Interviewer: What chemical problem does this site on the Clostridia TnpV protein pose for a nanobody?

Designer: The surface is mostly helical and mixes greasy methionine, leucine and tryptophan side chains with charged ones. A binder has to cover the nonpolar parts while accommodating the charges beside them. Every structure and binding outcome here is computed, not measured.

Interviewer: The target sequence is: MGRKKEELSIFEQMGGTYTEKDGILYPNICIGEEETEAMQNTFSGKYGDLWKKYLKENQLERYYHLVHLGQLRQKAAEINEEANELLERIMQKYLQKHKPENPDSTMEMWQLREQAKAMAEEVVLQDVVYCYH

The starting nanobody is: QVQLVESGGGLVQAGGSLRLSCAASGSTSSIDLMGWYRQAPGKQRDFLAVIKRDLSTEYADSVKGRFTISRDNAKNTAYLQMNSLKVEDTAVYYCAAMGPGWFDPEYWGQGTQVTVSS

This is the structural model for those sequences.
Amino acid sequence: MGRKKEELSIFEQMGGTYTEKDGILYPNICIGEEETEAMQNTFSGKYGDLWKKYLKENQLERYYHLVHLGQLRQKAAEINEEANELLERIMQKYLQKHKPENPDSTMEMWQLREQAKAMAEEVVLQDVVYCYH
Amino acid sequence: QVQLVESGGGLVQAGGSLRLSCAASGSTSSIDLMGWYRQAPGKQRDFLAVIKRDLSTEYADSVKGRFTISRDNAKNTAYLQMNSLKVEDTAVYYCAAMGPGWFDPEYWGQGTQVTVSS
């Protein structure tokens, strides 16, 4: 099915073309269109990648809608940034409240950072990553 | 990204020695801390030793005096020399690395089995 002659905005500006039949313009889809998902599914950060996986498994229509619009990677990067910002805020609050018994111990500091990250990540996954966007 | 690969595990008799290696590759300039953990089946993971880029070290009491952590910053490799091994040292040994920042990622190897027979 084709569309009537409609806005040929960015598609035409980037070299897209149309084939006209019986007064109706049909966009000529560029070679490589089948590769658009693969190009968009590049690394978007730990949480961006987890979100893309979540979206594909749980909200498939939204996933392919974003692929069709060419927006999957950008949105995943935004989710990754939001997730890391929340992670940082939660970890900072945790580490303000929980101090090592020996402040000179590298092992206690390492373990405390791991505990903070594990707790914060649980919240981030639940509140940001495994959600509709 | 950083990839860690452990080696040197195996079967050894009680009283024996093994030397584990952990080679880091990738963006290794981001690594400040390197450390060793172990986990036996059904037990919690034990933190054994840590070494900073400045070569300062810290050990768990359970291995102090028997295990020595060292590091070659030029090769981005950490080592764990394990002496006077006991049957209770049997575990999967993991290398880990962390950057200096609060929010820098932590990296883990896939582990190497050490089995100490009586």

Numbering runs sequentially along each chain, with no antibody scheme. How do the two meet?

Designer: The binder's Leu33, Phe47, Val50, Ala96 and Met98 gather around target Trp110. Binder Glu58 hydrogen-bonds near target Ser105, while Trp102 and Phe103 in CDR3 lie along the target helix spanning Glu88 to Leu95. This is our baseline, and any variant that ranks better replaces it.

Interviewer: What happens with L33Q, A96G and P105R together?

Designer: Predicted binding is sharply reduced, and no reliable pose emerges. In the baseline, binder Leu33 in CDR1 and Ala96 in CDR3 both touch target Trp110, while Pro105 has no consistent contact. Removing nonpolar surface around that ring could be costly, but the substitutions can't be judged separately.

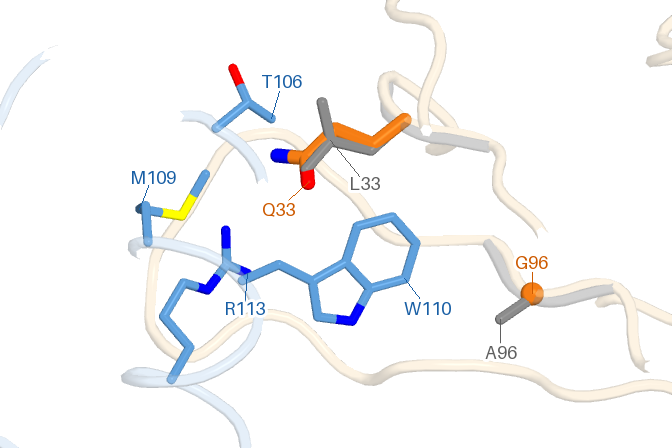
L33Q and A96G laid onto the baseline pose near target Thr106, Trp110 and Arg113, with old side chains gray, new ones orange and target residues blue. Here and below, any dashes link polar atoms that lie close in one sampled model; only those that persist from model to model count as bonds in the text.

Interviewer: And L33Y alone?

Designer: It ranks far worse, with no dependable placement. Binder Leu33 fits against target Thr106 and Trp110, and I infer that the space suits a compact aliphatic group better than a bulky phenol.

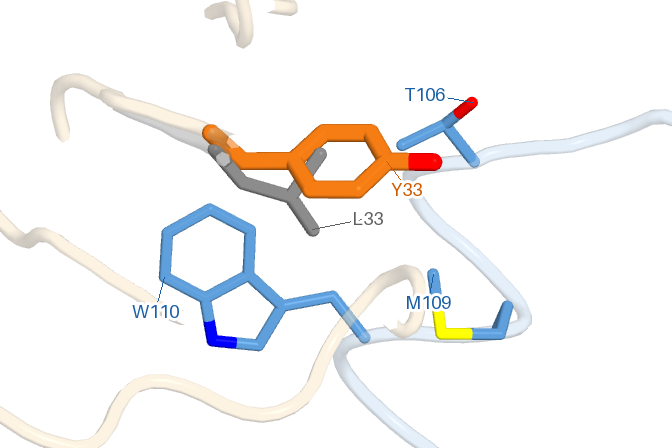
L33Y overlaid on the baseline pose beside target Thr106, Met109 and Trp110.

Interviewer: How about L55G, M98F and E106T?

Designer: That variant is a much poorer predicted binder, and its position is uncertain. Binder Leu55 has no stable contact to lose, but Met98 lies against target Trp110 and Arg113, and binder Glu106 hydrogen-bonds to Trp110. A rigid ring at 98 might fit badly, though that is only one possible cause.

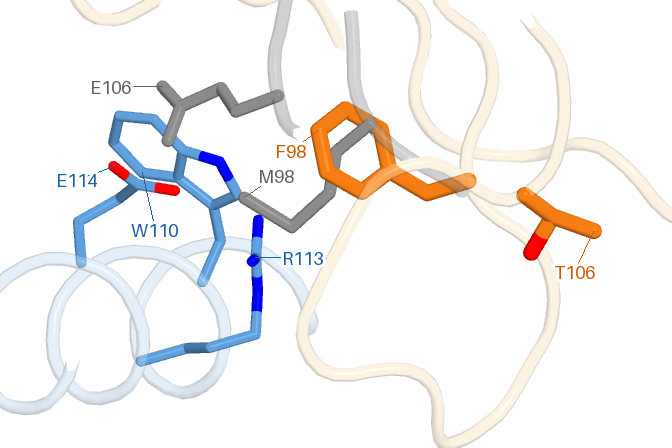
M98F and E106T with target Trp110, Arg113 and Glu114.

Interviewer: What do E58R, D104S and E106T do?

Designer: Predicted affinity falls steeply, without a credible pose. Binder Glu58 in CDR2 hydrogen-bonds to target Ser105 and the backbone of target Thr106 and Met107. Arginine can't accept hydrogen bonds as a carboxylate does, which makes it a suspect. Still, binder Asp104, which only grazes target Arg113, and binder Glu106 change too.

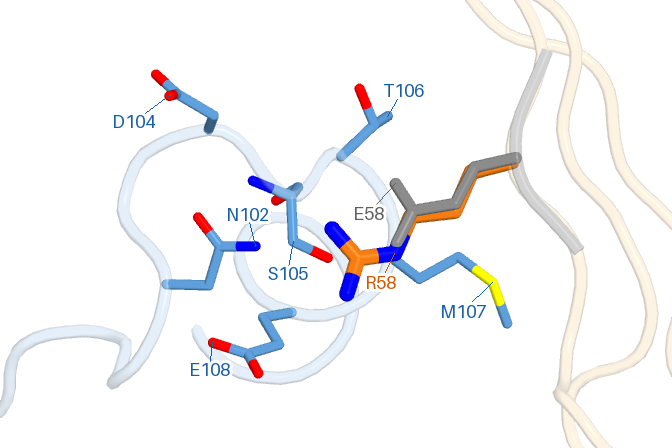
E58R superimposed on the baseline pose near target Ser105, Thr106 and Met107.

Interviewer: What about M98R?

Designer: Predicted binding is improved, so Arg98 enters the baseline. Like methionine, it rests against target Trp110 and Arg113, despite sharing the latter's positive charge. Binder Trp102 gains a hydrogen bond to the backbone of target Met91 and contacts with Leu112 and Ala116. Meanwhile binder Gly101 loses its backbone bond to Arg113, and binder Glu106 loses packing against Trp110 and Glu114. The benefit may come from CDR3 settling differently.

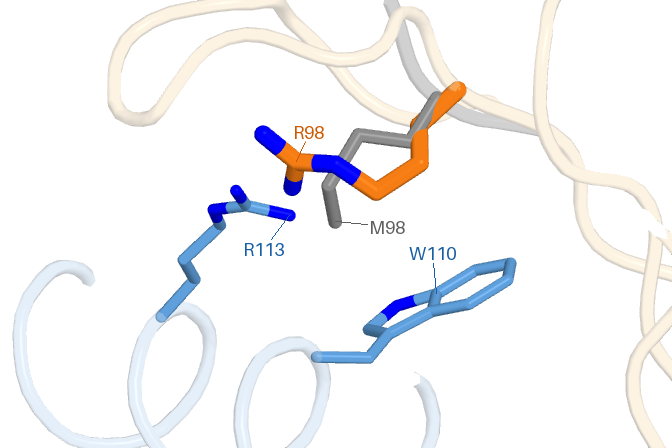
M98R beside target Trp110 and Arg113.

Interviewer: From there, what do L33F, Y59L and P100V give?

Designer: The variant ranks far worse and can't be placed with confidence. Phenylalanine puts a ring where binder Leu33 meets target Trp110, echoing the tyrosine case. But binder Pro100, whose backbone bonds to target Arg113, also changes, as does Tyr59, which brushes target Met107, so the cause stays open.

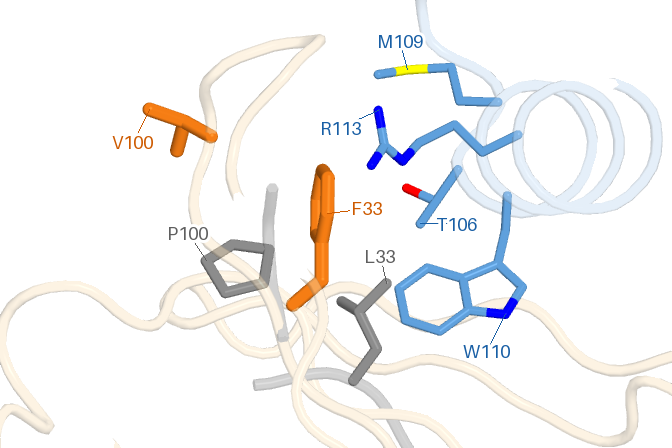
L33F and P100V with target Thr106, Trp110 and Arg113.

Interviewer: And W102F with E106T?

Designer: Predicted affinity rises, and both are carried forward. Binder Phe102 gives up the tryptophan's bond to target Met91 and its contact with Ala116, but keeps the other packing, reaches Met109 and makes a backbone bond to Arg113.

Binder Glu106 sat close to the like-charged target Glu114. Threonine hydrogen-bonds to that glutamate and leans on Trp110 in place of the old bond to it, although binder Tyr37 loses its bond to Glu114. Relieving repulsion is a plausible benefit, but neither substitution is isolated.

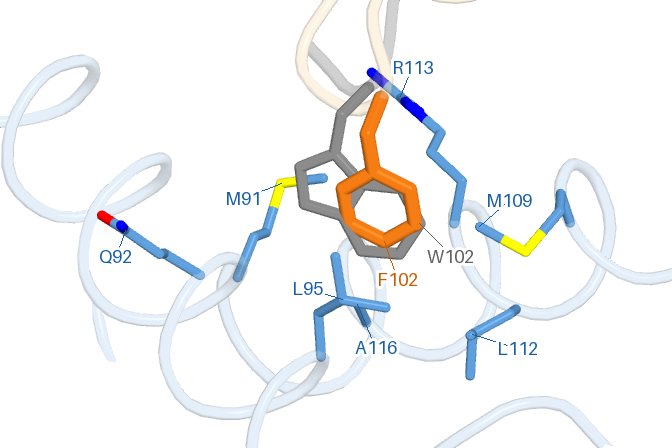
W102F among target Met91, Leu95, Met109, Leu112 and Arg113.

Interviewer: How do E58V, Y59I and A96N fare?

Designer: Predicted binding is greatly reduced, with no trustworthy pose. Valine can't reproduce binder Glu58's side-chain hydrogen bonds, and asparagine puts a larger, polar group where Ala96 meets target Trp110. Either could matter, and replacing Tyr59, despite its marginal contact with target Met107, can't be excluded.

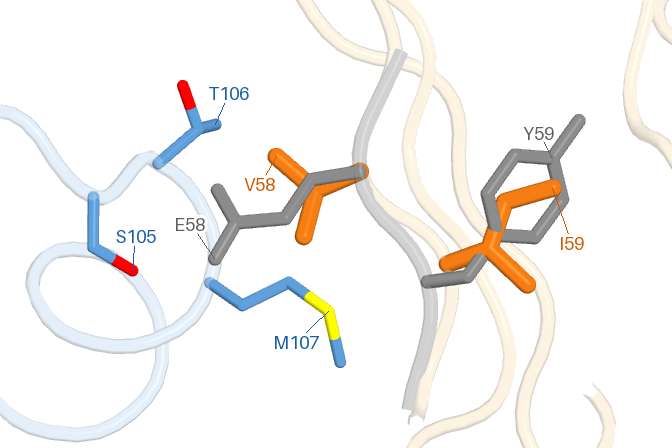
E58V and Y59I laid over the baseline pose near target Ser105, Thr106 and Met107.

Interviewer: What about L33V, F102P and F103V?

Designer: This is a poorer predicted binder. Binder Val33 keeps leucine's contacts with target Thr106 and Trp110. Pro102, however, only skims target Met91, Leu95 and Arg113, where phenylalanine was well seated, and Val103 retains Glu88 and Met91 but misses Gln92. Binder Asp104 also loses its backbone bond to Arg113. The smaller CDR3 side chains probably leave this patch underfilled.

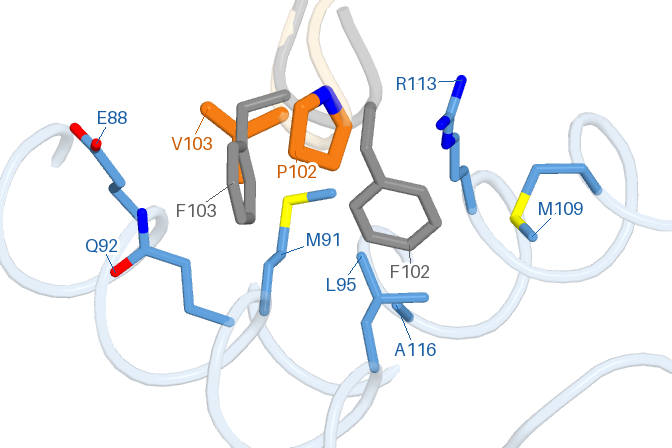
F102P and F103V with target Glu88, Met91, Gln92, Leu95 and Arg113.

Interviewer: And L33I, F102Y and P105V?

Designer: They rank far worse, and the pose is unresolved. Tyrosine adds a hydroxyl where binder Phe102 sits among target Met91, Leu95 and Leu112. Isoleucine alters the branching next to target Trp110, and valine removes the constraint of binder Pro105, which hardly reaches target Arg113. The contacts don't reveal which matters.

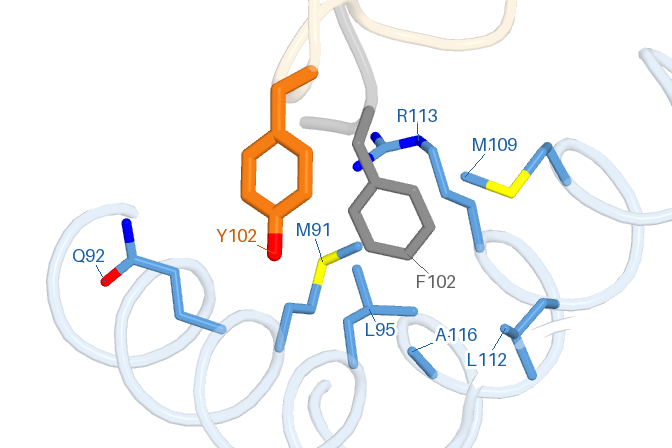
F102Y near target Met91, Leu95, Met109 and Leu112.

Interviewer: What does F103D do by itself?

Designer: Predicted affinity falls a long way, and no convincing complex forms. Binder Phe103 covers target Glu88, Met91 and Gln92. Aspartate removes that broad nonpolar face and would bring a negative charge near Glu88, both likely penalties.

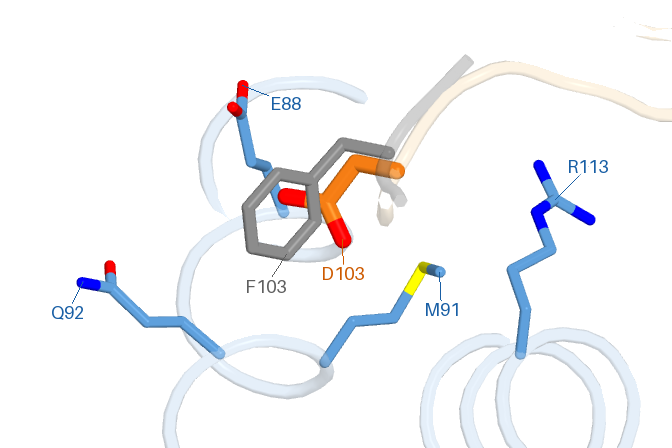
F103D mapped onto the baseline pose beside target Glu88, Met91 and Gln92.

Interviewer: How about Y59S with R98H?

Designer: Predicted binding is reduced. Binder Ser59 grazes target Met107 as tyrosine did, and His98 still meets target Trp110 and Arg113. The differences lie elsewhere: binder Phe102 loses target Met109 and Leu112, and binder Thr106 loses its packing against Trp110, while binder Asp104 gains a backbone bond to target Lys117. Histidine may support the loop less well, though serine could contribute.

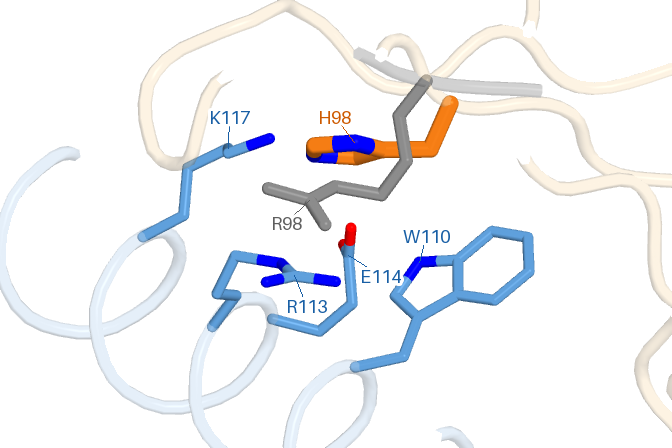
R98H with target Trp110, Arg113, Glu114 and Lys117.

Interviewer: And R98W?

Designer: It is a far poorer predicted binder, with no reliable placement. Tryptophan removes the like-charge pairing of binder Arg98 with target Arg113, yet evidently gains nothing overall. Taken with the phenylalanine and histidine variants, this suggests that a long, flexible chain fits beside target Trp110 better than a ring.

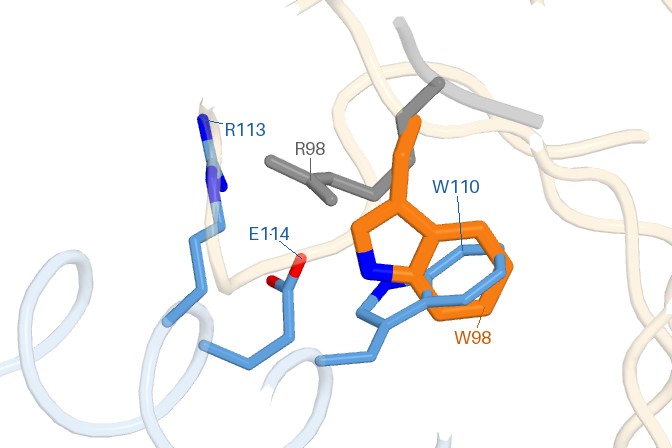
R98W overlaid on the baseline pose near target Trp110, Arg113 and Glu114.

Interviewer: What happens with I31L, P100A and F102W?

Designer: The variant ranks better and becomes the baseline. Binder positions 31 and 100 have no consistent target contact before or after. Trp102 gives up target Met109 but regains Ala116 and the hydrogen bond to Met91's backbone, keeping the backbone bond to Arg113. The indole offers both nonpolar area and a donor, which could explain the gain, though the other substitutions may influence loop shape.

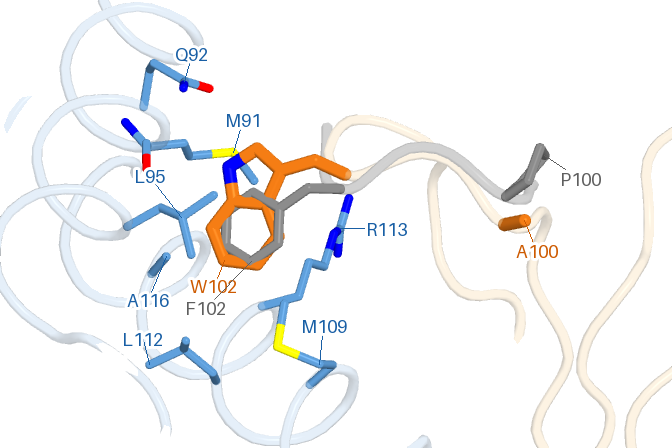
F102W and P100A with target Met91, Leu95, Leu112, Arg113 and Ala116.

Interviewer: What about P105T?

Designer: Predicted affinity falls sharply. Binder Pro105 has only a glancing contact with target Arg113, and threonine adds a hydrogen bond to target Lys117. However, binder Arg98 loses its packing against Arg113, and Trp102 loses both its bond and its packing with target Met91. I infer that proline holds CDR3 in a useful shape.

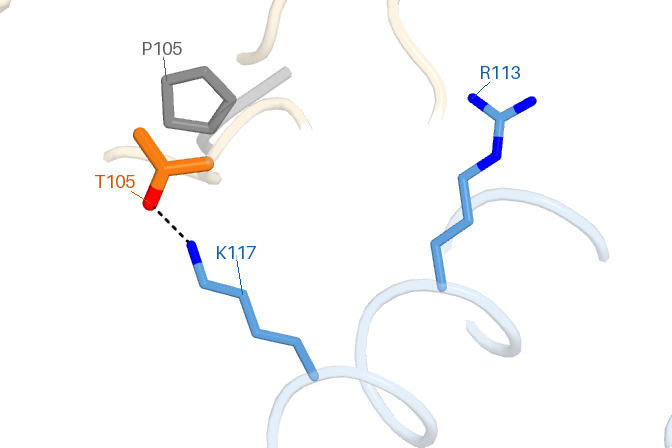
P105T beside target Arg113 and Lys117.

Interviewer: And E58L?

Designer: Predicted binding is heavily reduced, and the pose becomes uncertain. Leucine could in principle touch target Met107, but its side chain can't replace binder Glu58's bonds to target Ser105 and the adjoining backbone. Along with the arginine and valine variants, this points to a need for hydrogen-bond acceptors here.

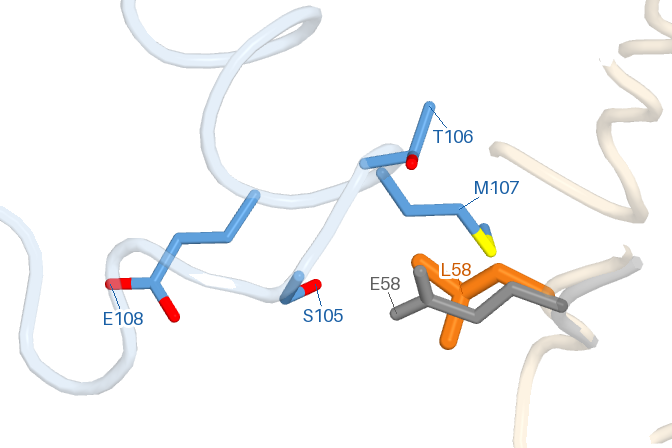
E58L superimposed on the baseline pose near target Ser105, Thr106 and Met107.

Interviewer: What do K52T, F103D and T106N give?

Designer: That combination ranks far worse, without a dependable pose. It shortens binder Lys52, which rests against target Thr106, and replaces the binder's own Thr106, now hydrogen-bonded to target Trp110 and Glu114. Since F103D alone already ranks far worse, we learn little about those other substitutions.

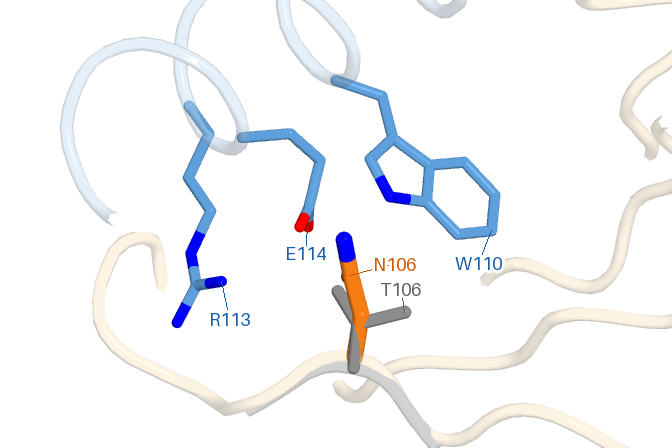
T106N laid onto the baseline pose with target Trp110, Arg113 and Glu114.

Interviewer: Which design comes out best overall?

Designer: The one carrying I31L, M98R, P100A and E106T, with position 102 back at tryptophan. It ranks far better than the start, although its predicted interface is only moderately confident.

Its sequence is: QVQLVESGGGLVQAGGSLRLSCAASGSTSSLDLMGWYRQAPGKQRDFLAVIKRDLSTEYADSVKGRFTISRDNAKNTAYLQMNSLKVEDTAVYYCAARGAGWFDPTYWGQGTQVTVSS

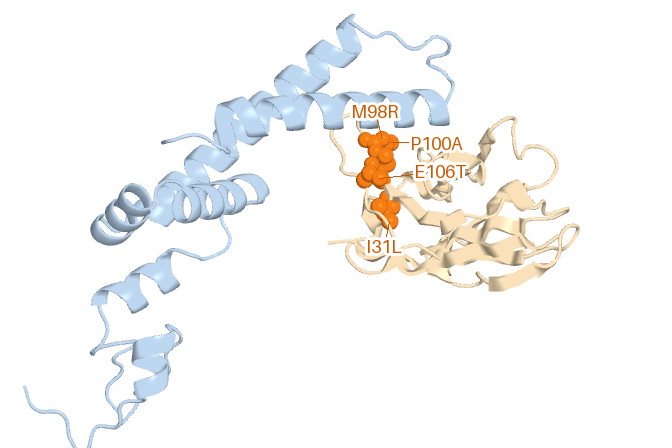
The whole final complex, with the target pale blue, the binder pale orange and side chains that differ from the start as orange spheres.

Interviewer: So what does this target want from a binder?

Designer: The predictions favor close nonpolar cover for target Trp110 and its neighbors, supplied by binder Leu33, Phe47, Val50 and Ala96, with a long, flexible arginine at 98. They favor a carboxylate at 58 for the target's Ser105 region, and aromatics at 102 and 103 for the patch around target Met91. Tryptophan at 102 also bonds to the backbone there, and Pro105 appears to support the loop. A small neutral donor at binder 106 seems to suit target Glu114, though that substitution is never tested alone.

They argue against bulky rings at 33 or 98, a nonpolar residue at 58, an acid at 103, and trading the proline at 105 for a hydrogen bond at the edge of the site.